# Fitting an antibody to a glutaredoxin domain

The surface this antibody covers is a helix bearing a tryptophan and an isoleucine, together with the strands and loops beside it. It belongs to a glutaredoxin domain-containing protein from Hyphomicrobiales.

The target sequence: MYASTYSPVVRRPQTADVAVYGSRWCGITMMVRRHLDRAGVPYRFIDWEAHPEARTQLEWIAGGRIGSPTVTIGGQVLVQPSLRELDWALSRAGYR

The starting antibody Fv: VH: EVQLVQSGAEVKKPGESLKISCKGSGYNFTNLFIGWVRQMPGKGLEWMGMIRLSNGRKRYSPSFQGQVTISADKSITTAYLQWSSLKASDTAMYYCARAIYIGLGWVMDPWGQGTLVTVSS VL: DIVMTQTPLSSPVTLGQPASISCRSSQSLLRFDGLNDLSWLQQRPGQPPRLLIYKVSTRASGVPDRFSGSGAGTDFTLKISRVEAEDVGVYYCMQSKLTPFTFGGGTKVEIK

Here is the predicted structure of the unmutated complex.
């Protein structure tokens, strides 16, 4: 038998791996989005005022209370993270 | 590297109880979900349900609601699938898989190696 | 429940030739962000299922680029540009938009 022909595992940034949920008009959400933009981290913004079904699904996934912003990274849910918490989670997921 | 390791094959008689396990390793996620999938001999795949390990919240497929119990022990990162009284029709391969919420939807990856359950008189 | 219908049931293919597998859902898999919750799984003989493609067209880590996915709404396609011996197995589409998650009936790819 031979070694795998697949490439080694390589970190790949993907827009589907980071999502920011919240109210478009929330100042803290805007600050988180600006931070991600400056860091060059691709993400998708989900305006849950426009899409209440997205909020409902996220509450079930988080297992409790959520608020604007809530950030998902890979498979982790960060409810209203500080920028330090956000950076640590991004580093663990291979974005920084 | 994330791995799911399932308990070994089982040979049982109708009416007996059974609890099989799926243990996760390789990293620590507070939002770990484990799904269970049945594959009857020579047949396709059937999603049975999933459970959030940290708090035991779960969803069942309507076809399996009341037929099995899905449970978890978060302290050892393990999910369980349990029957109180096995039937011959429960003979199948049972897979667990990690369910990940990515963006706005679910993805099942990785999959465990499977647990073969044989129920016969 | 969303019903997933796969065709063909069996796809015998000459080595090095393409294969194409179709999957149709009874309801749209489209979400408001323009993505569809459709995955493709491969099950080699005697092995557990393996994720190949998620979100219609995104290859999972380690999956060769001869596998590609396309489609939207209710119609989806998996293509293998040049079938290799290791590609023998059963391929399933899966929707993950609504619980219960549901699978197509499978397509057996085999070498003729």
């Amino acid at each position: 038998m031979y070694a795998s022909t697949y490439s080694p595992v390589v970190r790949r940034p993907q827009t589907a791996d980071v999502a920011v949920y919240g109210s478009r008009w929330c100042g803290i959400t805007m600050m988180v989005r600006r931070h991600l933009d400056r860091a060059g981290v691709p993400y998708r913004f989900i305006d849950w005022e426009a899409h209440p079904e997205a909020r409902t699904q996220l509450e079930w996934i988080a297992g409790g209370r959520i608020g604007s912003p809530t950030v998902t990274i890979g498979g982790q849910v960060l409810v209203q993270p500080s920028l330090r918490e956000l950076d640590w989670a991004l580093s663990r997921a291979g974005y920084r | 590297e994330v791995q799911l390791v399932q308990s070994g094959a089982e040979v049982k008689k109708p009416g007996e109880s059974l609890k099989i396990s799926c243990k996760g390793s390789g990293y620590n996620f507070t939002n770990l979900f484990i799904g269970w999938v049945r594959q009857m001999p020579g047949k396709g795949l059937e999603w049975m349900g999933m459970i959030r390990l940290s708090n035991g919240r779960k969803r069942y497929s309507p076809s399996f609601q009341g037929q099995v119990t899905i449970s978890a022990d978060k302290s050892i990162t393990t999910a369980y699938l349990q029957w109180s009284s096995l039937k011959a029709s429960d003979t199948a391969m049972y897979y667990c898989a990690r369910a990940i919420y990515i963006g706005l939807g679910w993805v099942m990856d990785p999959w465990g190696q499977g647990t073969l359950v044989t129920v016969s008189s | 429940d969303i019903v997933m219908t796969q065709t063909p049931l069996s796809s015998p293919v000459t080595l090095g030739q393409p294969a194409s597998i179709s999957c149709r859902s009874s309801q749209s898999l489209l979400r408001f962000d323009g993505l569809n919750d459709l995955s493709w799984l491969q099950q080699r003989p005697g092995q557990p299922p393996r994720l190949l493609i998620y979100k219609v067209s995104t290859r999972a880590s380690g999956v060769p680029d001869r596998f590609s996915g396309s489609g939207a709404g209710t119609d989806f396609t998996l293509k293998i540009s040049r079938v290799e011996a290791e590609d023998v197995g059963v391929y399933y589409c899966m929707q993950s938009k609504l619980t219960p998650f549901t699978f197509g009936g499978g397509t057996k790819v085999e070498i003729k």

Numbering is sequential along each chain. All structures and binding changes here come from computation, and none has been measured.

At the start, the heavy chain gathers around target W60 and I61 on the helix, while light-chain CDR-L1 lies against target R44, I46, H51 and A54. Each trial mutates the current lead, meaning the best design so far.

## The helix and its neighboring strands

Trial 1 combines heavy-chain R59Q with light-chain L35I and Y54P. The original residues respectively rest on target W60, lean on R44 and graze Q14. After these mutations, the binder is predicted to hold the target more loosely than the starting design does. No reliable pose emerges, so contacts cannot assign the blame.

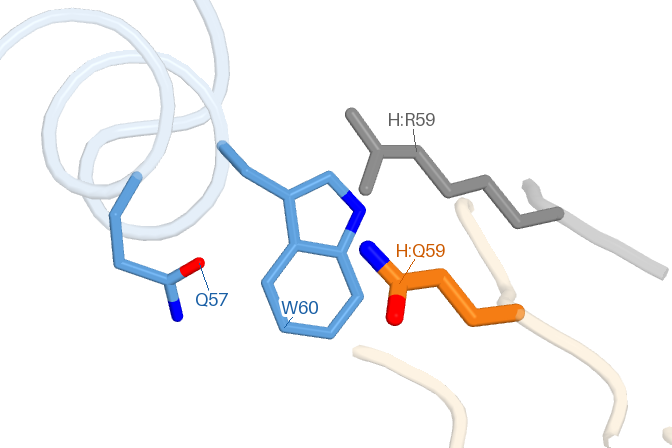
Heavy-chain R59Q beside target Q57 and W60, with the old side chain gray, the new one orange and target residues blue. These views use one predicted model apiece and draw its polar contacts as dashes; the text goes by what most predictions agree on, which may be fewer bonds.

Trial 2 makes light-chain F32I, replacing a ring that lies against target I46, H51 and A54. The mutation is expected to be detrimental to binding. Isoleucine is hydrophobic too, though smaller and branched, and with the variant's placement uncertain, the cause stays open.

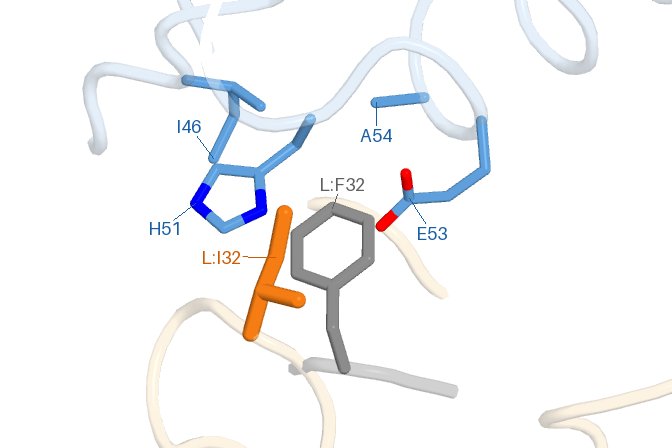
Light-chain F32I with target I46, H51, E53 and A54.

Trial 3 pairs heavy-chain R59W, at a contact with target W60, with light-chain D33W, at a salt bridge to target R44. The pair is computed to be unfavorable for binding. There is no dependable structure to inspect. Tryptophan cannot supply the aspartate's charge, but either mutation could be responsible.

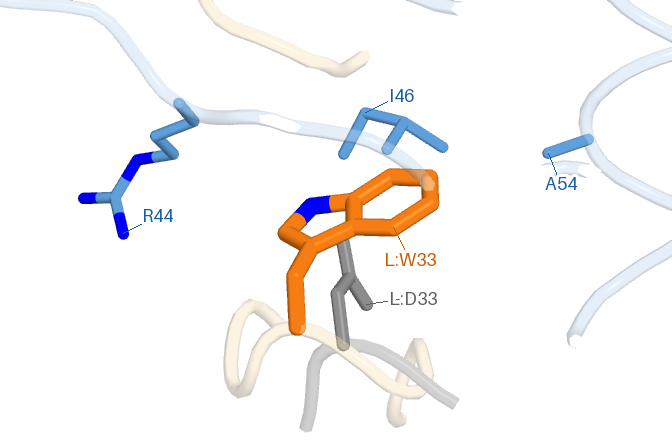
Light-chain D33W with target R44, I46 and A54.

Trial 4 tries heavy-chain N31L in CDR-H1, where asparagine touches target V77. The modeled complex suggests that binding is essentially unchanged. Leucine reaches target Q76 as well as V77, and a shifted pose brings heavy-chain R52 against target A62 and heavy-chain R57 against W60. These additions apparently count for little, and the starting design remains the current lead.

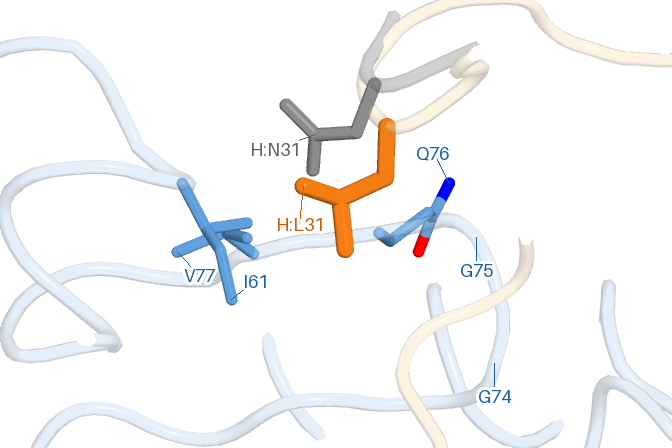
Heavy-chain N31L with target I61, Q76 and V77.

## The loops around target W60

Trial 5 combines heavy-chain N31H and W106F with light-chain T99E. The asparagine touches target V77, the tryptophan covers target W60 and I61, and the threonine has no lasting contact. With these mutations, the binder is predicted to grip more tightly than the current lead, and all three are carried forward.

The histidine has no stable partner, the phenylalanine keeps only target W60, and the glutamate just brushes it. In the shifted pose, heavy-chain R57 meets target W60, and heavy-chain Y101 hydrogen-bonds to the backbone of target G75. The gain may come from this reseating, but no single mutation can claim it.

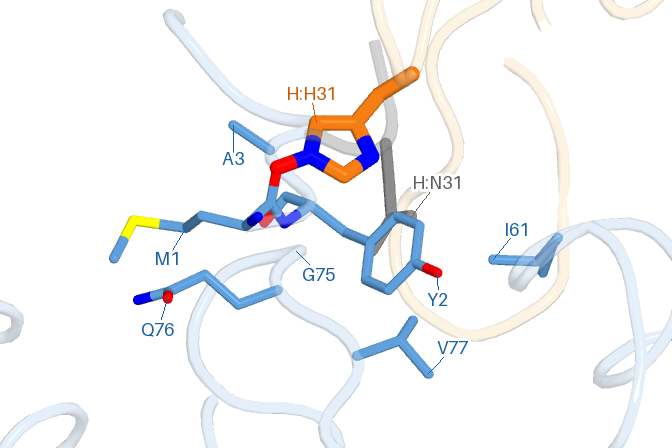
Heavy-chain N31H with target residues including I61, G75, Q76 and V77.

Trial 6 makes heavy-chain R57L, R59K and L104Y. Both arginines lie on target W60. The leucine, in CDR-H3, nestles among target Y21, A54, Q57 and L58, with its backbone hydrogen-bonded to Q57. The set is likely, by prediction, to harm binding. Lysine keeps the W60 contact, but the new leucine hardly reaches that ring, and tyrosine only skims target D17 and Y21. It may be too large for the niche, although it is not tested alone.

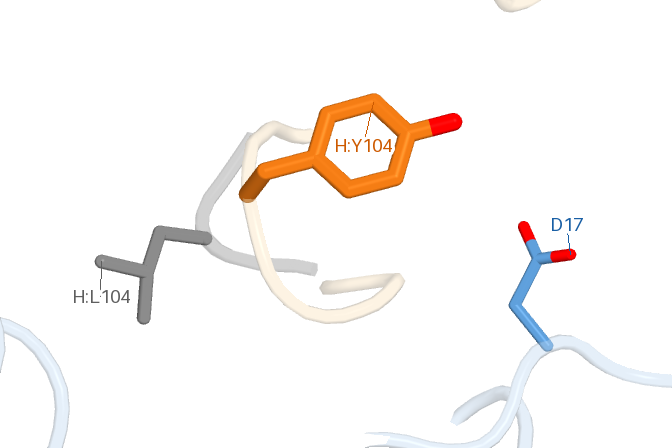
Heavy-chain L104Y near target D17, with the old binder laid onto the new pose.

Trial 7 pairs heavy-chain R59F and R98P. The first arginine touches target W60, while the second makes no steady contact. The combination is unfavorable for predicted binding, and no trustworthy pose is found. Proline might distort the base of CDR-H3, but its effect cannot be separated from the phenylalanine's.

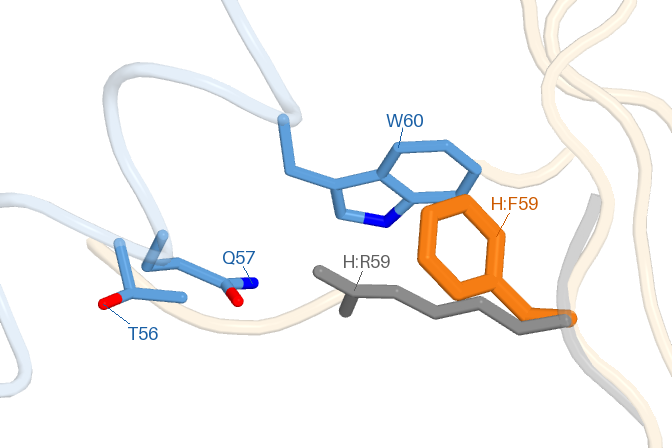
Heavy-chain R59F laid onto the earlier design's pose, with target T56, Q57 and W60.

Trial 8 makes heavy-chain F33I, at a ring touching target W60 and I61. The modeled complex points to tighter binding, and this variant becomes the current lead. Isoleucine touches only W60. As the pose shifts, heavy-chain Y101 leaves target G75 to lie against W60 and hydrogen-bond with it. The smaller side chain plausibly makes room for that arrangement.

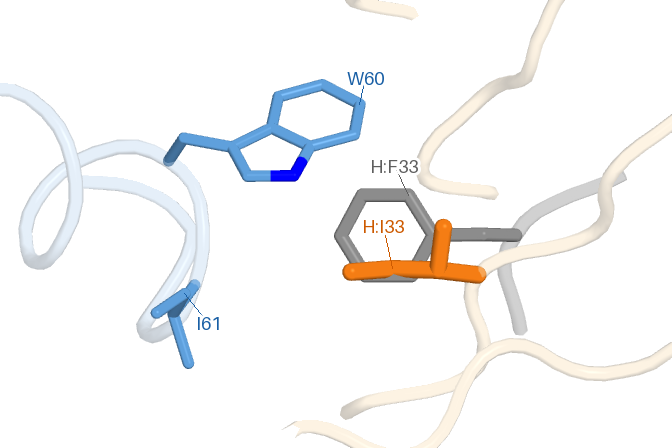
Heavy-chain F33I with target W60 and I61.

## Target R44 and the surface under CDR-H3

Trial 9 tests light-chain D33L. The aspartate forms a salt bridge with target R44 and touches I46. After the mutation, the binder is predicted to hold on far more loosely than the current lead. Leucine still touches both residues but carries no charge, which suggests that nonpolar contact is a poor substitute for an acid beside this arginine.

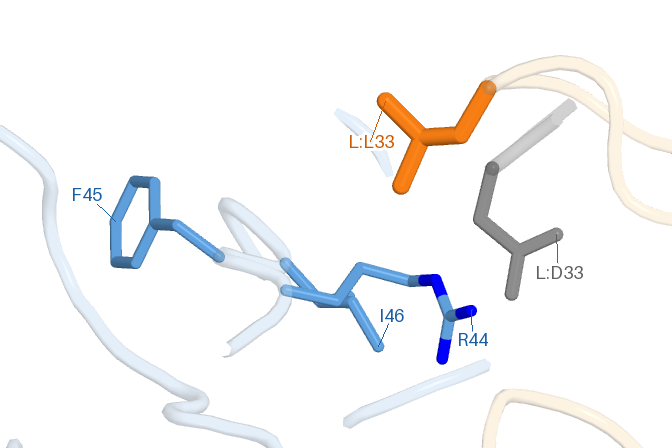
Light-chain D33L with target R44, F45 and I46, the old binder laid onto the new pose.

Trial 10 makes heavy-chain L104T, changing the leucine seated among target Y21, A54, Q57 and L58. This is expected to be highly detrimental to binding. The variant cannot be placed with confidence, but threonine is probably too short and polar to fill that largely hydrophobic niche.

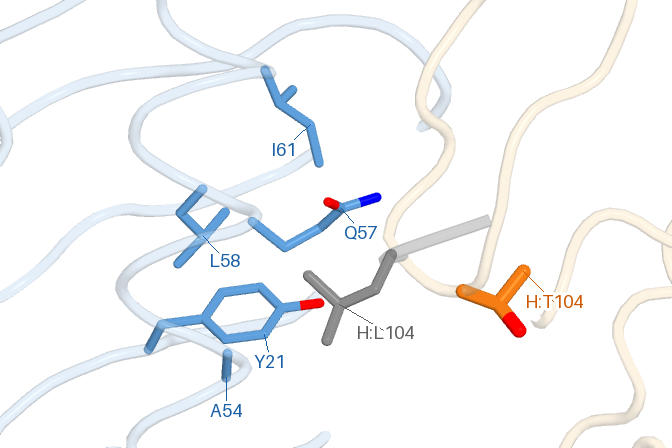
Heavy-chain L104T laid onto the earlier design's pose, with target Y21, A54, Q57 and L58.

Trial 11 tries heavy-chain G103I, where glycine lightly touches target D17, Y21, R44 and I61. The mutation is computed to be strongly unfavorable for binding. Isoleucine merely grazes target I61, T72, G74 and G75, the pose moves, and heavy-chain Y101 loses its hydrogen bond to target W60. The loop seems to need glycine's small size or its backbone flexibility.

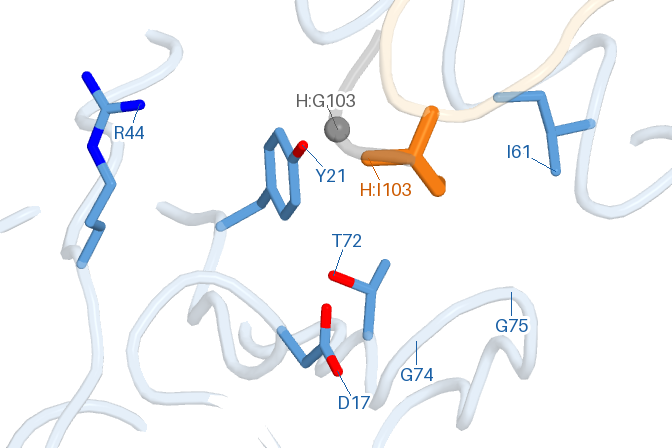
Heavy-chain G103I with target D17, Y21, R44, I61, T72, G74 and G75.

Trial 12 combines heavy-chain Y101F and L104S. The tyrosine lies on target W60 and I61 and hydrogen-bonds to W60, while the leucine fills its niche by target Y21. Modeling suggests that the pair loosens binding. Phenylalanine now meets target Y21, Q57 and I61, serine scarcely reaches Y21, and light-chain D33 loses its salt bridge. The missing tyrosine hydroxyl and the lost leucine bulk could both contribute.

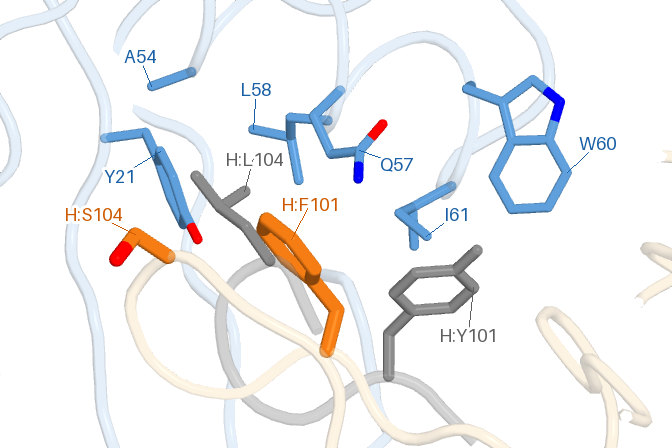
Heavy-chain Y101F and L104S with target Y21, A54, Q57, L58, W60 and I61.

Trial 13 makes heavy-chain Y101I alone, replacing that same partner of target W60 and I61. The binder's predicted hold becomes much looser than the current lead's. Isoleucine retains only I61, and new contacts from heavy-chain R52 to target I61 and A62 do not compensate. The likely cost is losing both ring packing and hydrogen bonding at W60.

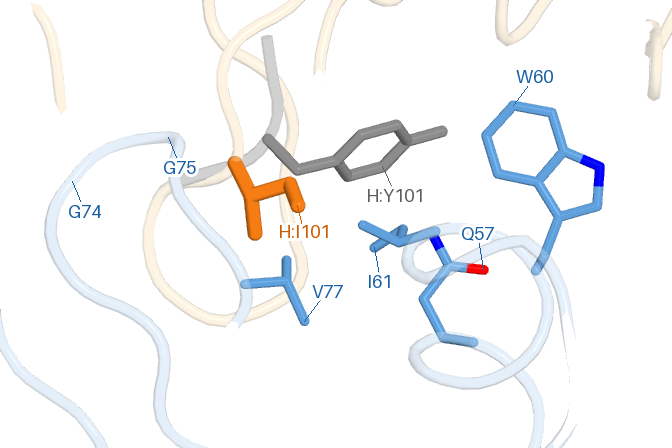
Heavy-chain Y101I with target residues including Q57, W60 and I61.

Trial 14 pairs heavy-chain L104V, in the niche by target Y21 and L58, with light-chain D33Y, at the salt bridge to target R44. Together they are expected to be very damaging to binding. No convincing pose results. A shorter side chain and a lost charge echo trials 10 and 9, so both may matter.

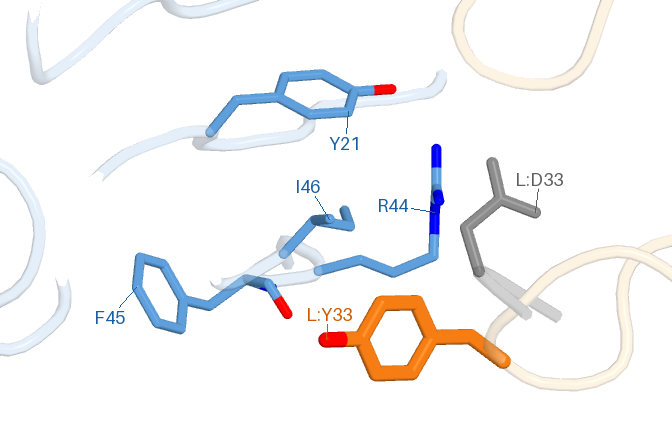
Light-chain D33Y laid onto the earlier design's pose, with target Y21, R44, F45 and I46.

## CDR-H2 and CDR-L1 at the ends of the helix

Trial 15 makes heavy-chain R52I and R59S. R52 hydrogen-bonds to the backbone of target W60 and I61 and touches W60 and G63, while R59 hydrogen-bonds to target Q57 and rests on W60. The pair is roughly neutral for predicted binding and is not kept.

Isoleucine sits against target W60 and I61, and serine only brushes W60. The pose shifts, breaking the hydrogen bond from heavy-chain Y101 to target W60 but bringing heavy-chain H31 and I33 onto target I61. The new packing may offset the lost polar contacts.

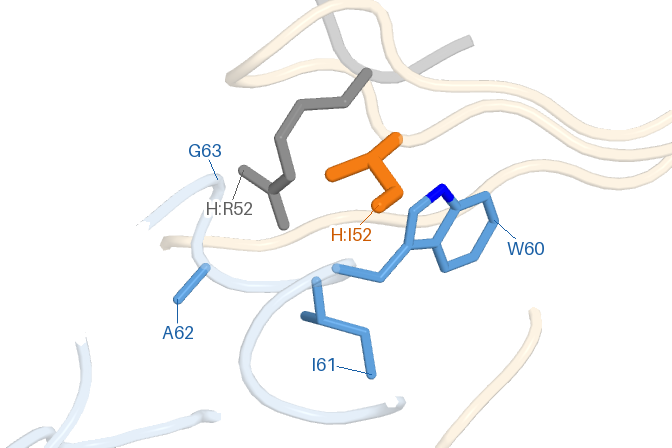
Heavy-chain R52I with target W60, I61, A62 and G63.

Trial 16 combines heavy-chain R57N, at a contact with target W60, and light-chain F32I, at the ring covering target I46, H51, E53 and A54. The modeled complex indicates tighter binding, and both mutations join the current lead.

Asparagine makes only glancing contact with target W60, and isoleucine keeps I46 and H51. The benefit may arise elsewhere in the shifted pose: heavy-chain I102 settles against target G74, and heavy-chain G103 forms a backbone-to-backbone hydrogen bond with it. Light-chain F32I alone fares worse in trial 2, so either its effect depends on its surroundings or heavy-chain R57N outweighs it.

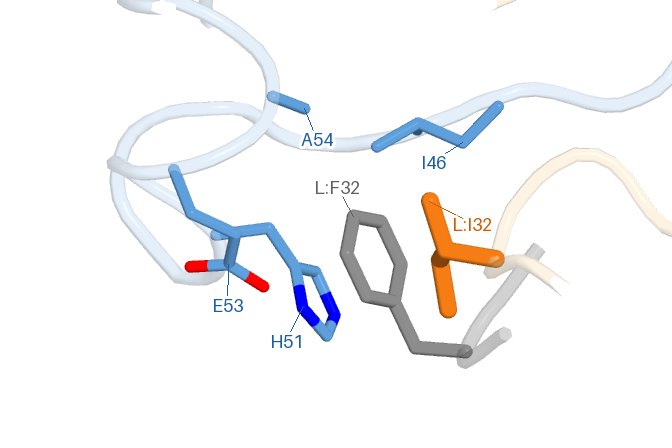
Light-chain F32I with target I46, H51, E53 and A54.

## CDR-H3 against the helix

Trial 17 makes heavy-chain Y101F and M108L. The tyrosine touches target W60 and I61 and hydrogen-bonds to W60, whereas the methionine has no consistent target contact. After both mutations, the binder is predicted to hold on far more weakly. Phenylalanine preserves the packing without the hydrogen bond, and leucine stays off the target. That points toward the hydroxyl, though M108L could act indirectly through the loop's shape.

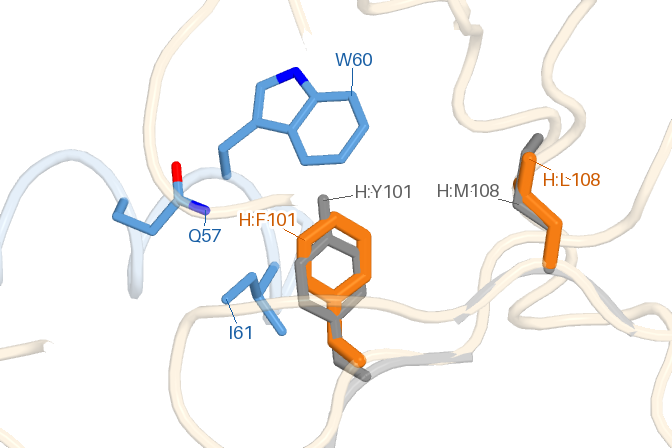
Heavy-chain Y101F and M108L with target Q57, W60 and I61, the old binder laid onto the new pose.

Trial 18 tries heavy-chain Y101L, again replacing the tyrosine on target W60 and I61. It is expected to be severely detrimental to binding. Leucine touches target L58 and I61, and the shifted CDR-H3 loses its packing and hydrogen bond at target G74. Hydrophobicity alone appears insufficient to position this loop.

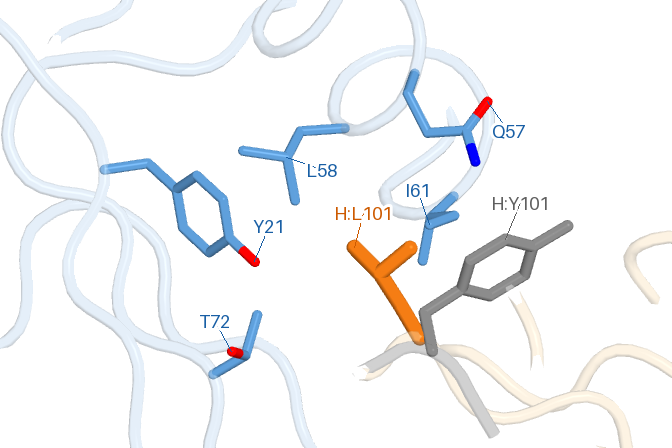
Heavy-chain Y101L with target Y21, Q57, L58, I61 and T72, the old binder laid onto the new pose.

## The whole interface

The best design comes from trial 16 and is predicted to bind far better than the start, with a confidently modeled interface. It carries heavy-chain N31H, F33I, R57N and W106F, plus light-chain F32I and T99E.

Its sequence: VH: EVQLVQSGAEVKKPGESLKISCKGSGYNFTHLIIGWVRQMPGKGLEWMGMIRLSNGNKRYSPSFQGQVTISADKSITTAYLQWSSLKASDTAMYYCARAIYIGLGFVMDPWGQGTLVTVSS VL: DIVMTQTPLSSPVTLGQPASISCRSSQSLLRIDGLNDLSWLQQRPGQPPRLLIYKVSTRASGVPDRFSGSGAGTDFTLKISRVEAEDVGVYYCMQSKLEPFTFGGGTKVEIK

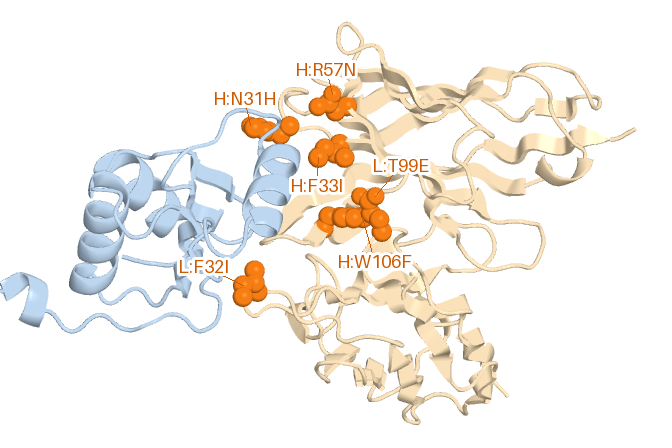
The final complex, with the target pale blue, the binder pale orange and side chains that differ from the start as orange spheres.

The predictions favor a binder that surrounds target W60, here with heavy-chain I33, M50, R52, R59 and Y101. In heavy-chain CDR-H3, they favor tyrosine at 101 for its ring and hydroxyl, glycine at 103 against target G74, and leucine at 104 among target Y21, Q57 and L58. On the light chain, they favor hydrophobic contact from position 32 to target I46 and H51, and aspartate at 33 beside target R44, although the final model shows a backbone hydrogen bond there in place of the salt bridge.

Smaller side chains can help around this core, most clearly isoleucine at heavy-chain 33. The changes to avoid are replacing heavy-chain Y101 with a purely hydrophobic residue, adding bulk at heavy-chain G103, making heavy-chain L104 shorter and polar, and removing the acid at light-chain D33.